A tryptophan on one of the target's helices is the landmark of this site, with two lysines just after it and a mix of polar and nonpolar loops nearby. The target is a bacterial metallo-beta-lactamase domain-containing protein, and the binder is a 116-residue nanobody. All structures here are predicted, and the binding outcomes are computed from them rather than measured.

Target sequence: MMTGPGTNTYVLGDRELAVVDPGPDLAAHTDAIMQALSGKPLKWIFVTHTHGDHSPGTQALQALTGASVIGFAPPPDALYQDATFKPDRLFRDGEQIACDGFSMRLIHTPGHVSNHVCFLLEDDALLFTGDHILQGTTPVILPPDGDMRDYLASLAQLQTLSLKALAPGHGDIMHEPEQMITTLIRHRQRREQKIVTALQDLGPAALDVLVTQAYDDVAAHLIPWAKKTLLAHLIKLVRDGRASAEGSLTDEATLWSLSPEPLAGNRS

Starting nanobody: QLQLVESGGGLVQAGGSMRLSCAASGTFGFLEMGWHRQAPGKQRELVAKILDTSPYYDDSVKGRFTISRDNTKNTVYLQMNSLKVEDTAVYYCAAPFNYILPPDYWGQGTQVTVSS

Numbering is sequential along each chain and follows no antibody scheme. Each mutant is made from, and compared with, the incumbent, meaning the best design so far.

## Mutant 1: F28V

The F28V variant, altered in CDR1, is predicted to bind the target worse. The binder's Phe28 rests against target Gly52 and Pro56, whereas the valine mutant yields no reliable pose. A short, beta-branched side chain may suit this loop poorly, and Phe28 stays.

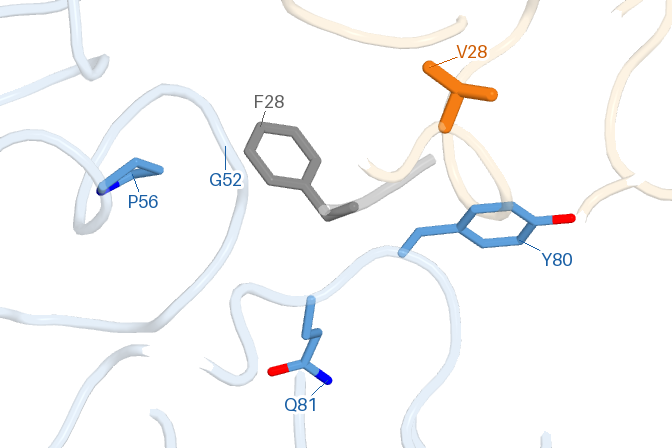
F28V laid onto the earlier design's pose, with the old side chain gray, the new one orange and target Gly52, Pro56, Tyr80 and Gln81 blue. In every panel, a dashed line is a polar contact in that particular model; only those that persist from model to model count as bonds in the text.

## Mutant 2: L51H

With L51H in CDR2, predicted engagement with the target fades. The binder's Leu51 lies against the landmark tryptophan, Trp225. The mutant cannot be placed with confidence, but polar histidine is plausibly a poorer partner for that ring here. Leucine is kept.

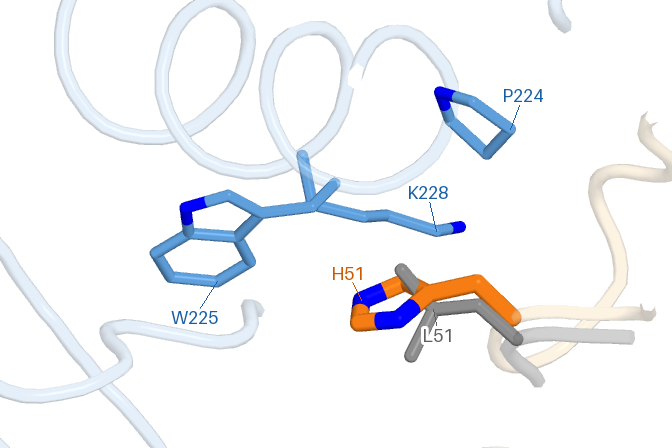
L51H beside target Pro224, Trp225 and Lys228.

## Mutant 3: S54R

The S54R variant loses predicted affinity. Ser54 in CDR2 only grazes target Pro224, Lys227's neighbour Lys228, and Glu252, and with arginine no dependable complex emerges. A long, positive side chain may be unwelcome so near the target's lysines. The starting design remains the incumbent.

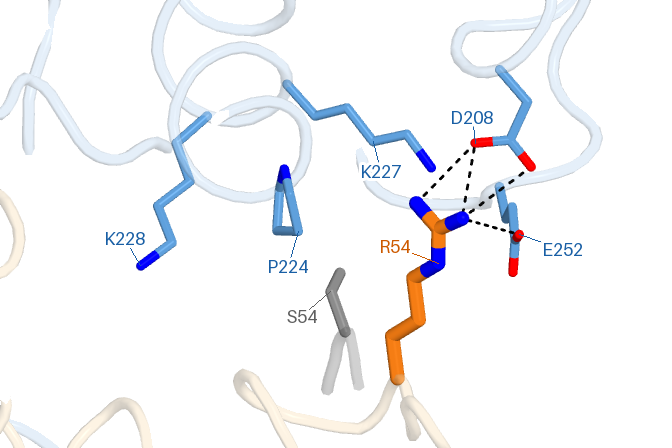
S54R with target Asp208, Pro224, Lys227, Lys228 and Glu252.

## Mutant 4: D52S

With D52S, the binder is expected to hold the target less firmly. Asp52 in CDR2 hydrogen-bonds to target Tyr80 and forms a salt bridge with Lys228, packing against both. Serine is shorter and uncharged, so it probably cannot replace those links, although the mutant's pose is uncertain. Asp52 stays.

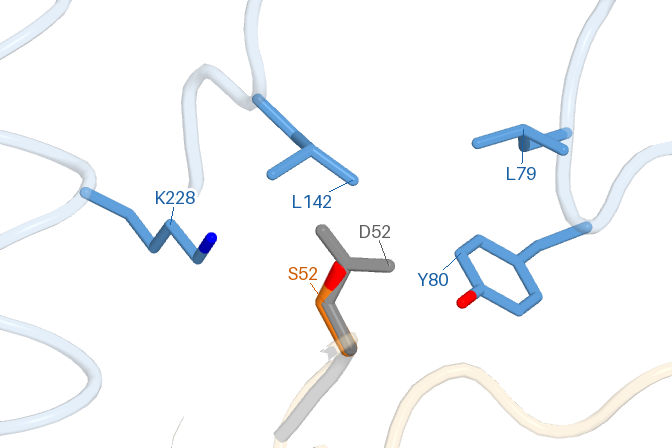
D52S laid onto the earlier design's pose, with target Leu79, Tyr80, Leu142 and Lys228.

## Mutant 5: S54D

There is reason to expect that S54D makes binding stronger. Where serine hardly reaches the target, this CDR2 aspartate forms a salt bridge with target Lys227. It also sits close to the like charge of target Glu252, but the attraction seems to outweigh that cost. The mutant becomes the incumbent.

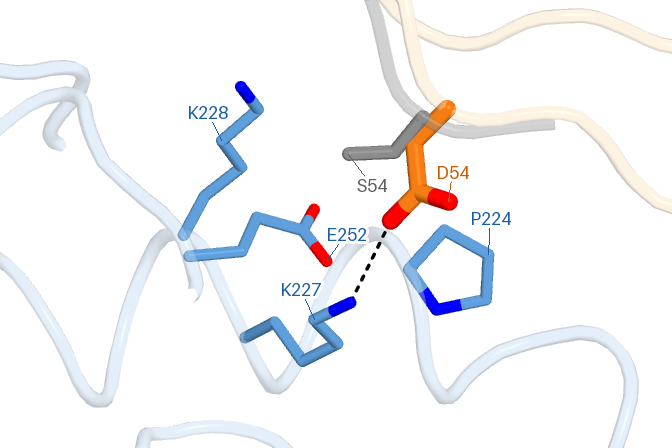
S54D among target Pro224, Lys227, Lys228 and Glu252.

## Mutant 6: Y99P

The Y99P variant is predicted to bind the target better. Tyr99 in CDR3 touches target Val140 and Trp225, and proline keeps only the Val140 contact. Elsewhere the binder's Leu31 and Glu32 let go of Trp225, its Ile100 settles against that ring, and its Lys49 gains a hydrogen bond to target His221. Proline restricts the backbone, so the benefit may come from a better-shaped loop. Y99P is carried forward.

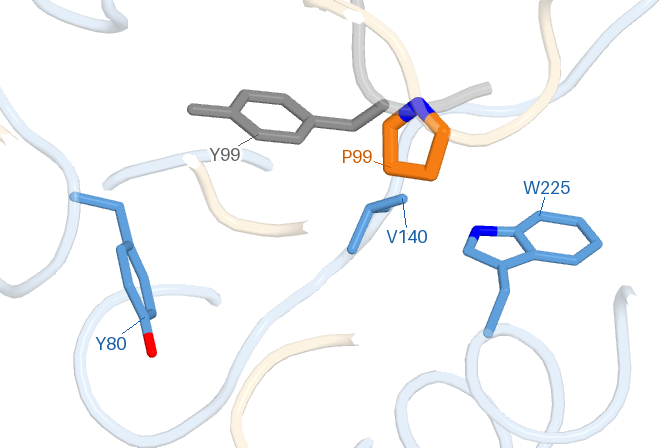
Y99P with target Tyr80, Val140 and Trp225.

## Mutant 7: L31P

The L31P variant's modelled engagement with the target intensifies. Both residues at this CDR1 position meet target Tyr80 and Leu142, but proline trades Val140 for Trp225. The binder's Gln1 and Leu2 now reach target Asp25, and its Phe28 reaches Asp82. Some links to target Lys228 go, as does a hydrogen bond from binder Asn71 to Tyr80. The compact ring may sit more snugly among these nonpolar side chains, and L31P joins the incumbent.

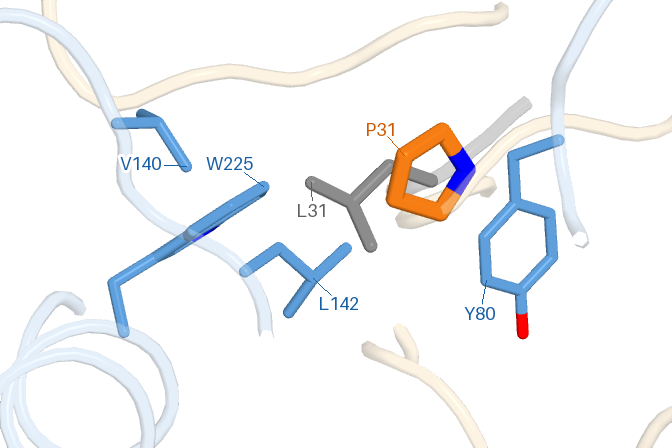
L31P among target Tyr80, Val140, Leu142 and Trp225.

## Mutant 8: T27Q

The T27Q variant keeps about the same predicted affinity. Threonine and glutamine at this CDR1 position both lean on target Thr84, so the longer polar side chain appears to add nothing. The incumbent retains Thr27.

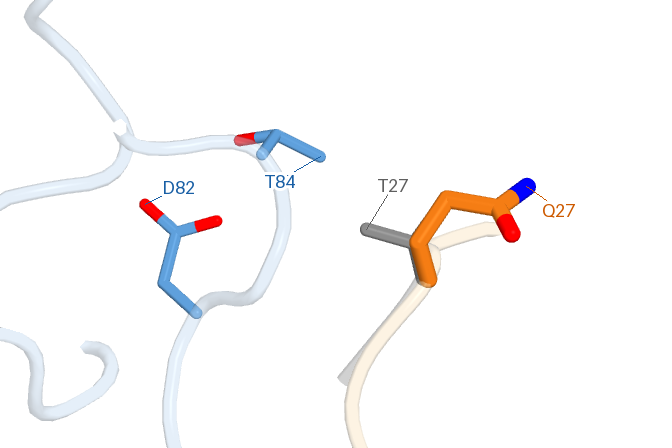
T27Q next to target Asp82 and Thr84.

## Mutant 9: L101R

With L101R, the binder is predicted to hold the target more firmly. Leu101 in CDR3 simply rests on target His170. Arginine preserves that packing, adds a hydrogen bond to the histidine and forms a salt bridge with target Asp53, while binder Phe28 loses touch with target Gln81. A long side chain with a positive tip seems well matched to this polar patch. L101R is adopted.

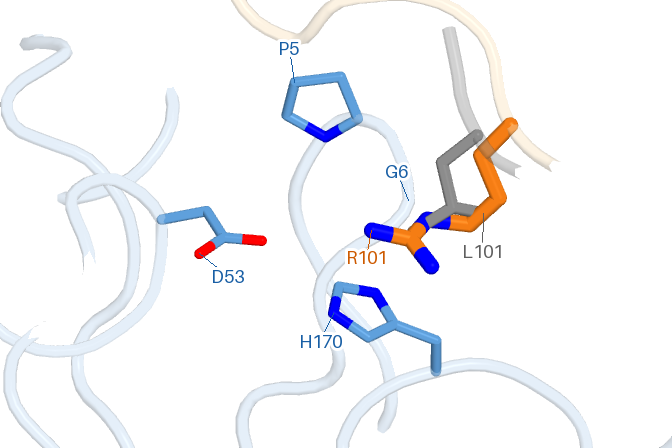
L101R with target Pro5, Gly6, Asp53 and His170.

## Mutant 10: D52W

D52W can be expected to make binding weaker. Tryptophan in this CDR2 position lies against target Tyr80 and Lys228, but gives up aspartate's hydrogen bond to the first and salt bridge to the second. The binder's Phe97 gains contact with target Gly52 and Asp53, while its Pro31 leaves Trp225. As with serine, losing the polar links is the likely cost, and bulk does not repay it. Asp52 is retained.

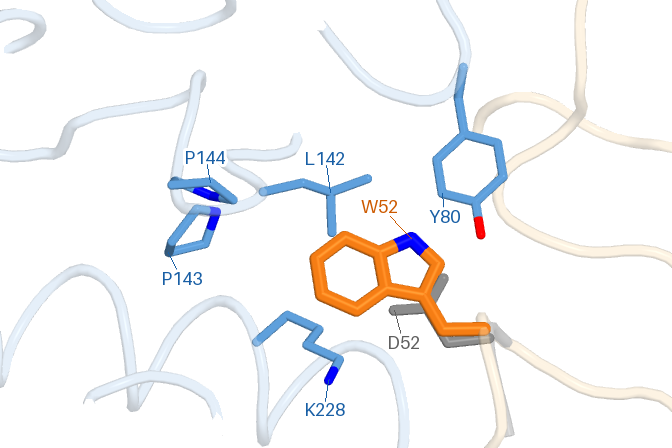
D52W with target Tyr80, Leu142, Pro143, Pro144 and Lys228.

## Mutant 11: R101Y

The R101Y variant is predicted to bind the target far worse. Tyrosine in CDR3 still touches target His170, but the hydrogen bond to it and the salt bridge with target Asp53 are gone. The binder's N-terminus also releases target Asp25, and its Pro31 leaves Leu142, although CDR2 gains contacts with Lys228. Leucine, arginine and tyrosine all reach the histidine, which suggests that arginine's charge and hydrogen bonding set it apart. Arg101 stays.

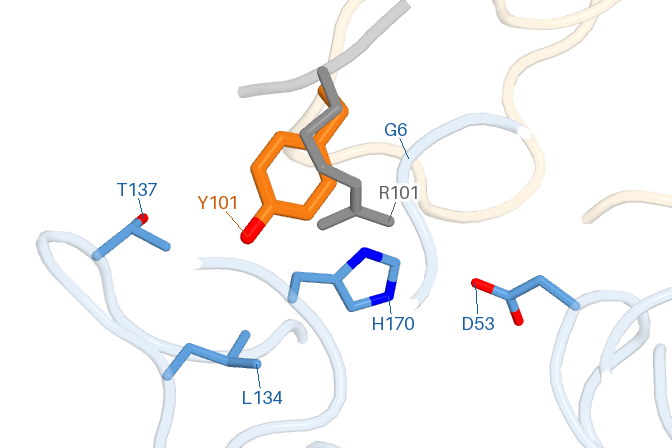
R101Y with target Gly6, Asp53, Leu134, Thr137 and His170.

## Mutant 12: K49S

Predicted engagement with the target fades in the K49S variant. Lys49 in CDR2 lies along target His221 and hydrogen-bonds to both its side chain and its backbone. Serine, presumably too short to span the gap, makes no lasting contact. The binder also loses Pro31's packing and Glu32's hydrogen bond at target Trp225, though its Asn71 regains a bond to Tyr80. Lysine is kept.

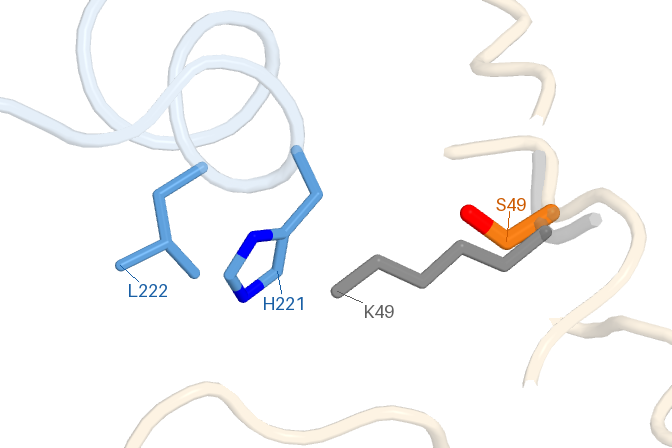
K49S beside target His221 and Leu222.

## Mutant 13: P99A

The P99A variant loses computed affinity. In the incumbent, Pro99 of CDR3 sits against both target Val140 and Trp225, whereas alanine only brushes Leu222 and Trp225. Being small is evidently not enough: proline's ring probably supplies packing surface as well as backbone restraint. The mutation is dropped.

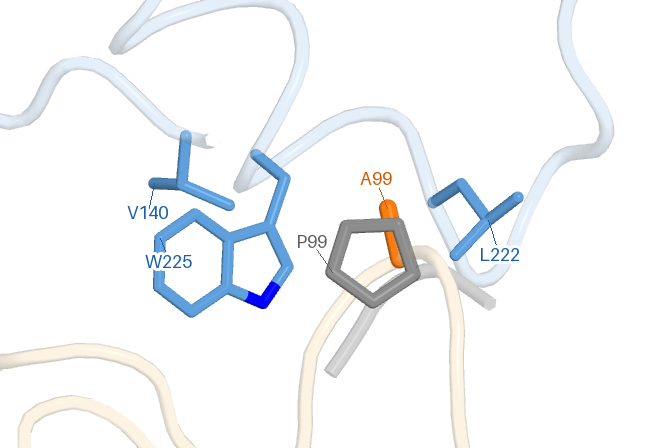
P99A with target Val140, Leu222 and Trp225.

## Mutant 14: F28Q

With F28Q, the modelled binder holds the target about as firmly. Phe28 in CDR1 covers target Gly52, Pro56 and Asp82, which glutamine merely skims. The binder's Asp52 gains packing against target Tyr80, and its Thr27 leaves Thr84. The aromatic ring thus seems dispensable in this incumbent. Valine's earlier loss may reflect its branched shape or the different design it was tried in. Phe28 remains.

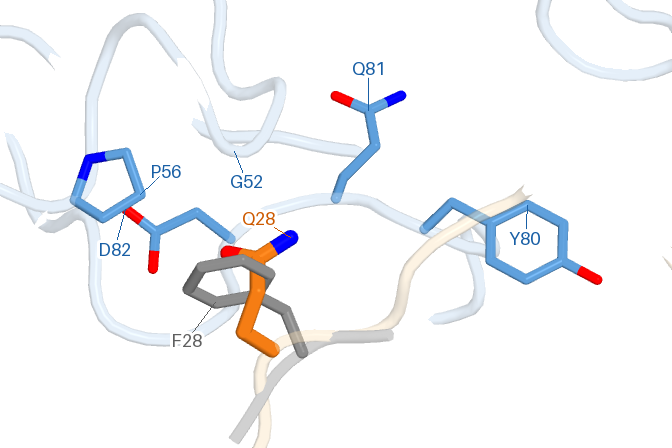
F28Q with target Gly52, Pro56, Tyr80, Gln81 and Asp82.

## Mutant 15: G29M

There is reason to expect that G29M makes binding neither stronger nor weaker. Gly29 in CDR1 scarcely meets target Tyr80, while methionine lies against both Leu79 and Tyr80. The binder's Phe28 and Arg101 also gain packing. These added contacts do not explain the level result, and Gly29 stays.

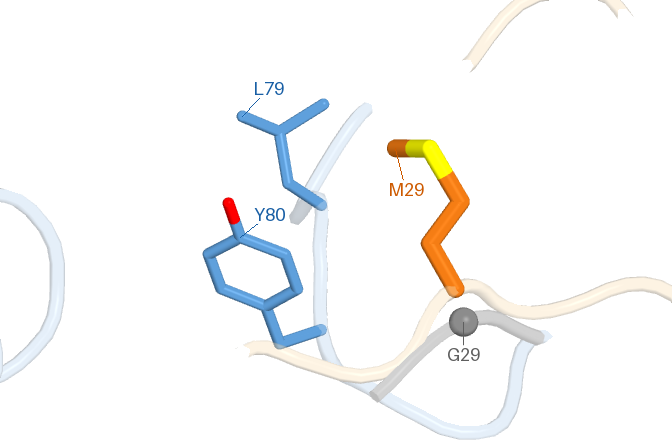
G29M next to target Leu79 and Tyr80.

## Mutant 16: P99Y

The P99Y variant, which restores the starting CDR3 residue, is predicted to bind the target worse. Tyrosine keeps contact with target Val140, adds Leu222 and hydrogen-bonds to the backbone of Thr138, but lacks proline's contact with Trp225. Proline now outranks tyrosine in two backgrounds with different contacts, which points to loop shape as a likely cause. Pro99 is retained.

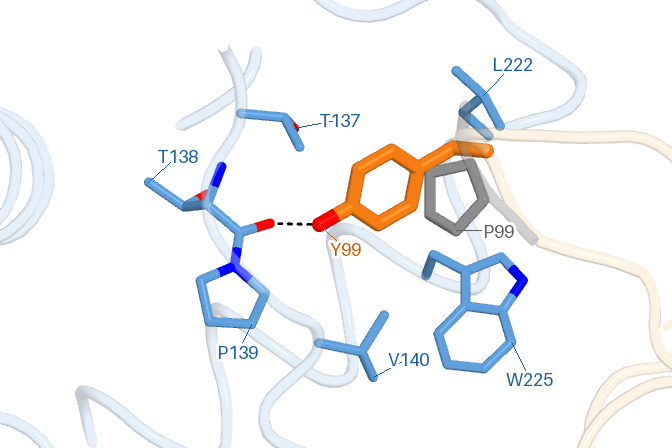
P99Y with target Thr137, Thr138, Pro139, Val140, Leu222 and Trp225.

## Mutant 17: D54G

The D54G variant gains predicted affinity. Asp54 in CDR2 rests on target Pro224 and pairs with Lys227, while glycine only grazes Pro224. The binder's neighbouring Thr53, however, now packs against Pro224, hydrogen-bonds to its backbone and uses its own backbone to bond with Lys227. Lost are binder Asp52's hydrogen bond to Tyr80 and the packing of binder Thr27 and Leu51 against Thr84 and Lys228, respectively. Glycine's flexibility may let the loop fit the helix closely enough to outweigh the salt bridge. D54G is carried forward.

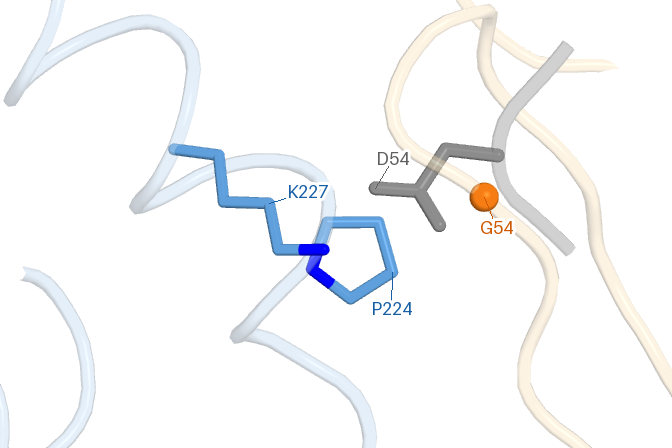
D54G beside target Pro224 and Lys227.

## The final design

The best design is the D54G mutant, which differs from the start by L31P, S54G, Y99P and L101R. It is predicted to bind far better than the start, and its interface is modelled with confidence.

Final nanobody: QLQLVESGGGLVQAGGSMRLSCAASGTFGFPEMGWHRQAPGKQRELVAKILDTGPYYDDSVKGRFTISRDNTKNTVYLQMNSLKVEDTAVYYCAAPFNPIRPPDYWGQGTQVTVSS

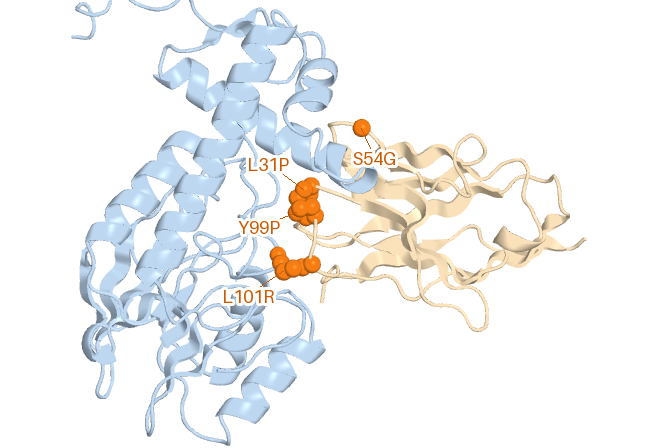
The whole final complex, with the target pale blue, the binder pale orange and the side chains that differ from the start as orange spheres.

## What this target wants

Around target Trp225 and the nearby Tyr80, Val140 and Leu142, the predictions favor compact, nonpolar binder residues: proline at 31 and 99, and leucine at 51. The binder's Glu32 adds a hydrogen bond to the tryptophan, though no mutant tests it.

Beyond that patch, they favor charged side chains with specific partners. Binder Arg101 pairs with target Asp53 and His170, binder Asp52 with target Lys228, and binder Lys49 with target His221. At binder position 54, aspartate outranks serine, but glycine does best, apparently by letting its neighbour Thr53 reach the helix.

CDR1 has some slack, with glutamine at 27 or 28 or methionine at 29 making little predicted difference. The binder substitutions to avoid are valine at 28, serine at 49, histidine at 51, serine or tryptophan at 52, arginine at 54, alanine or tyrosine at 99, and especially tyrosine at 101. Overall, the predictions favor matched polar partners and well-fitted loops over added bulk.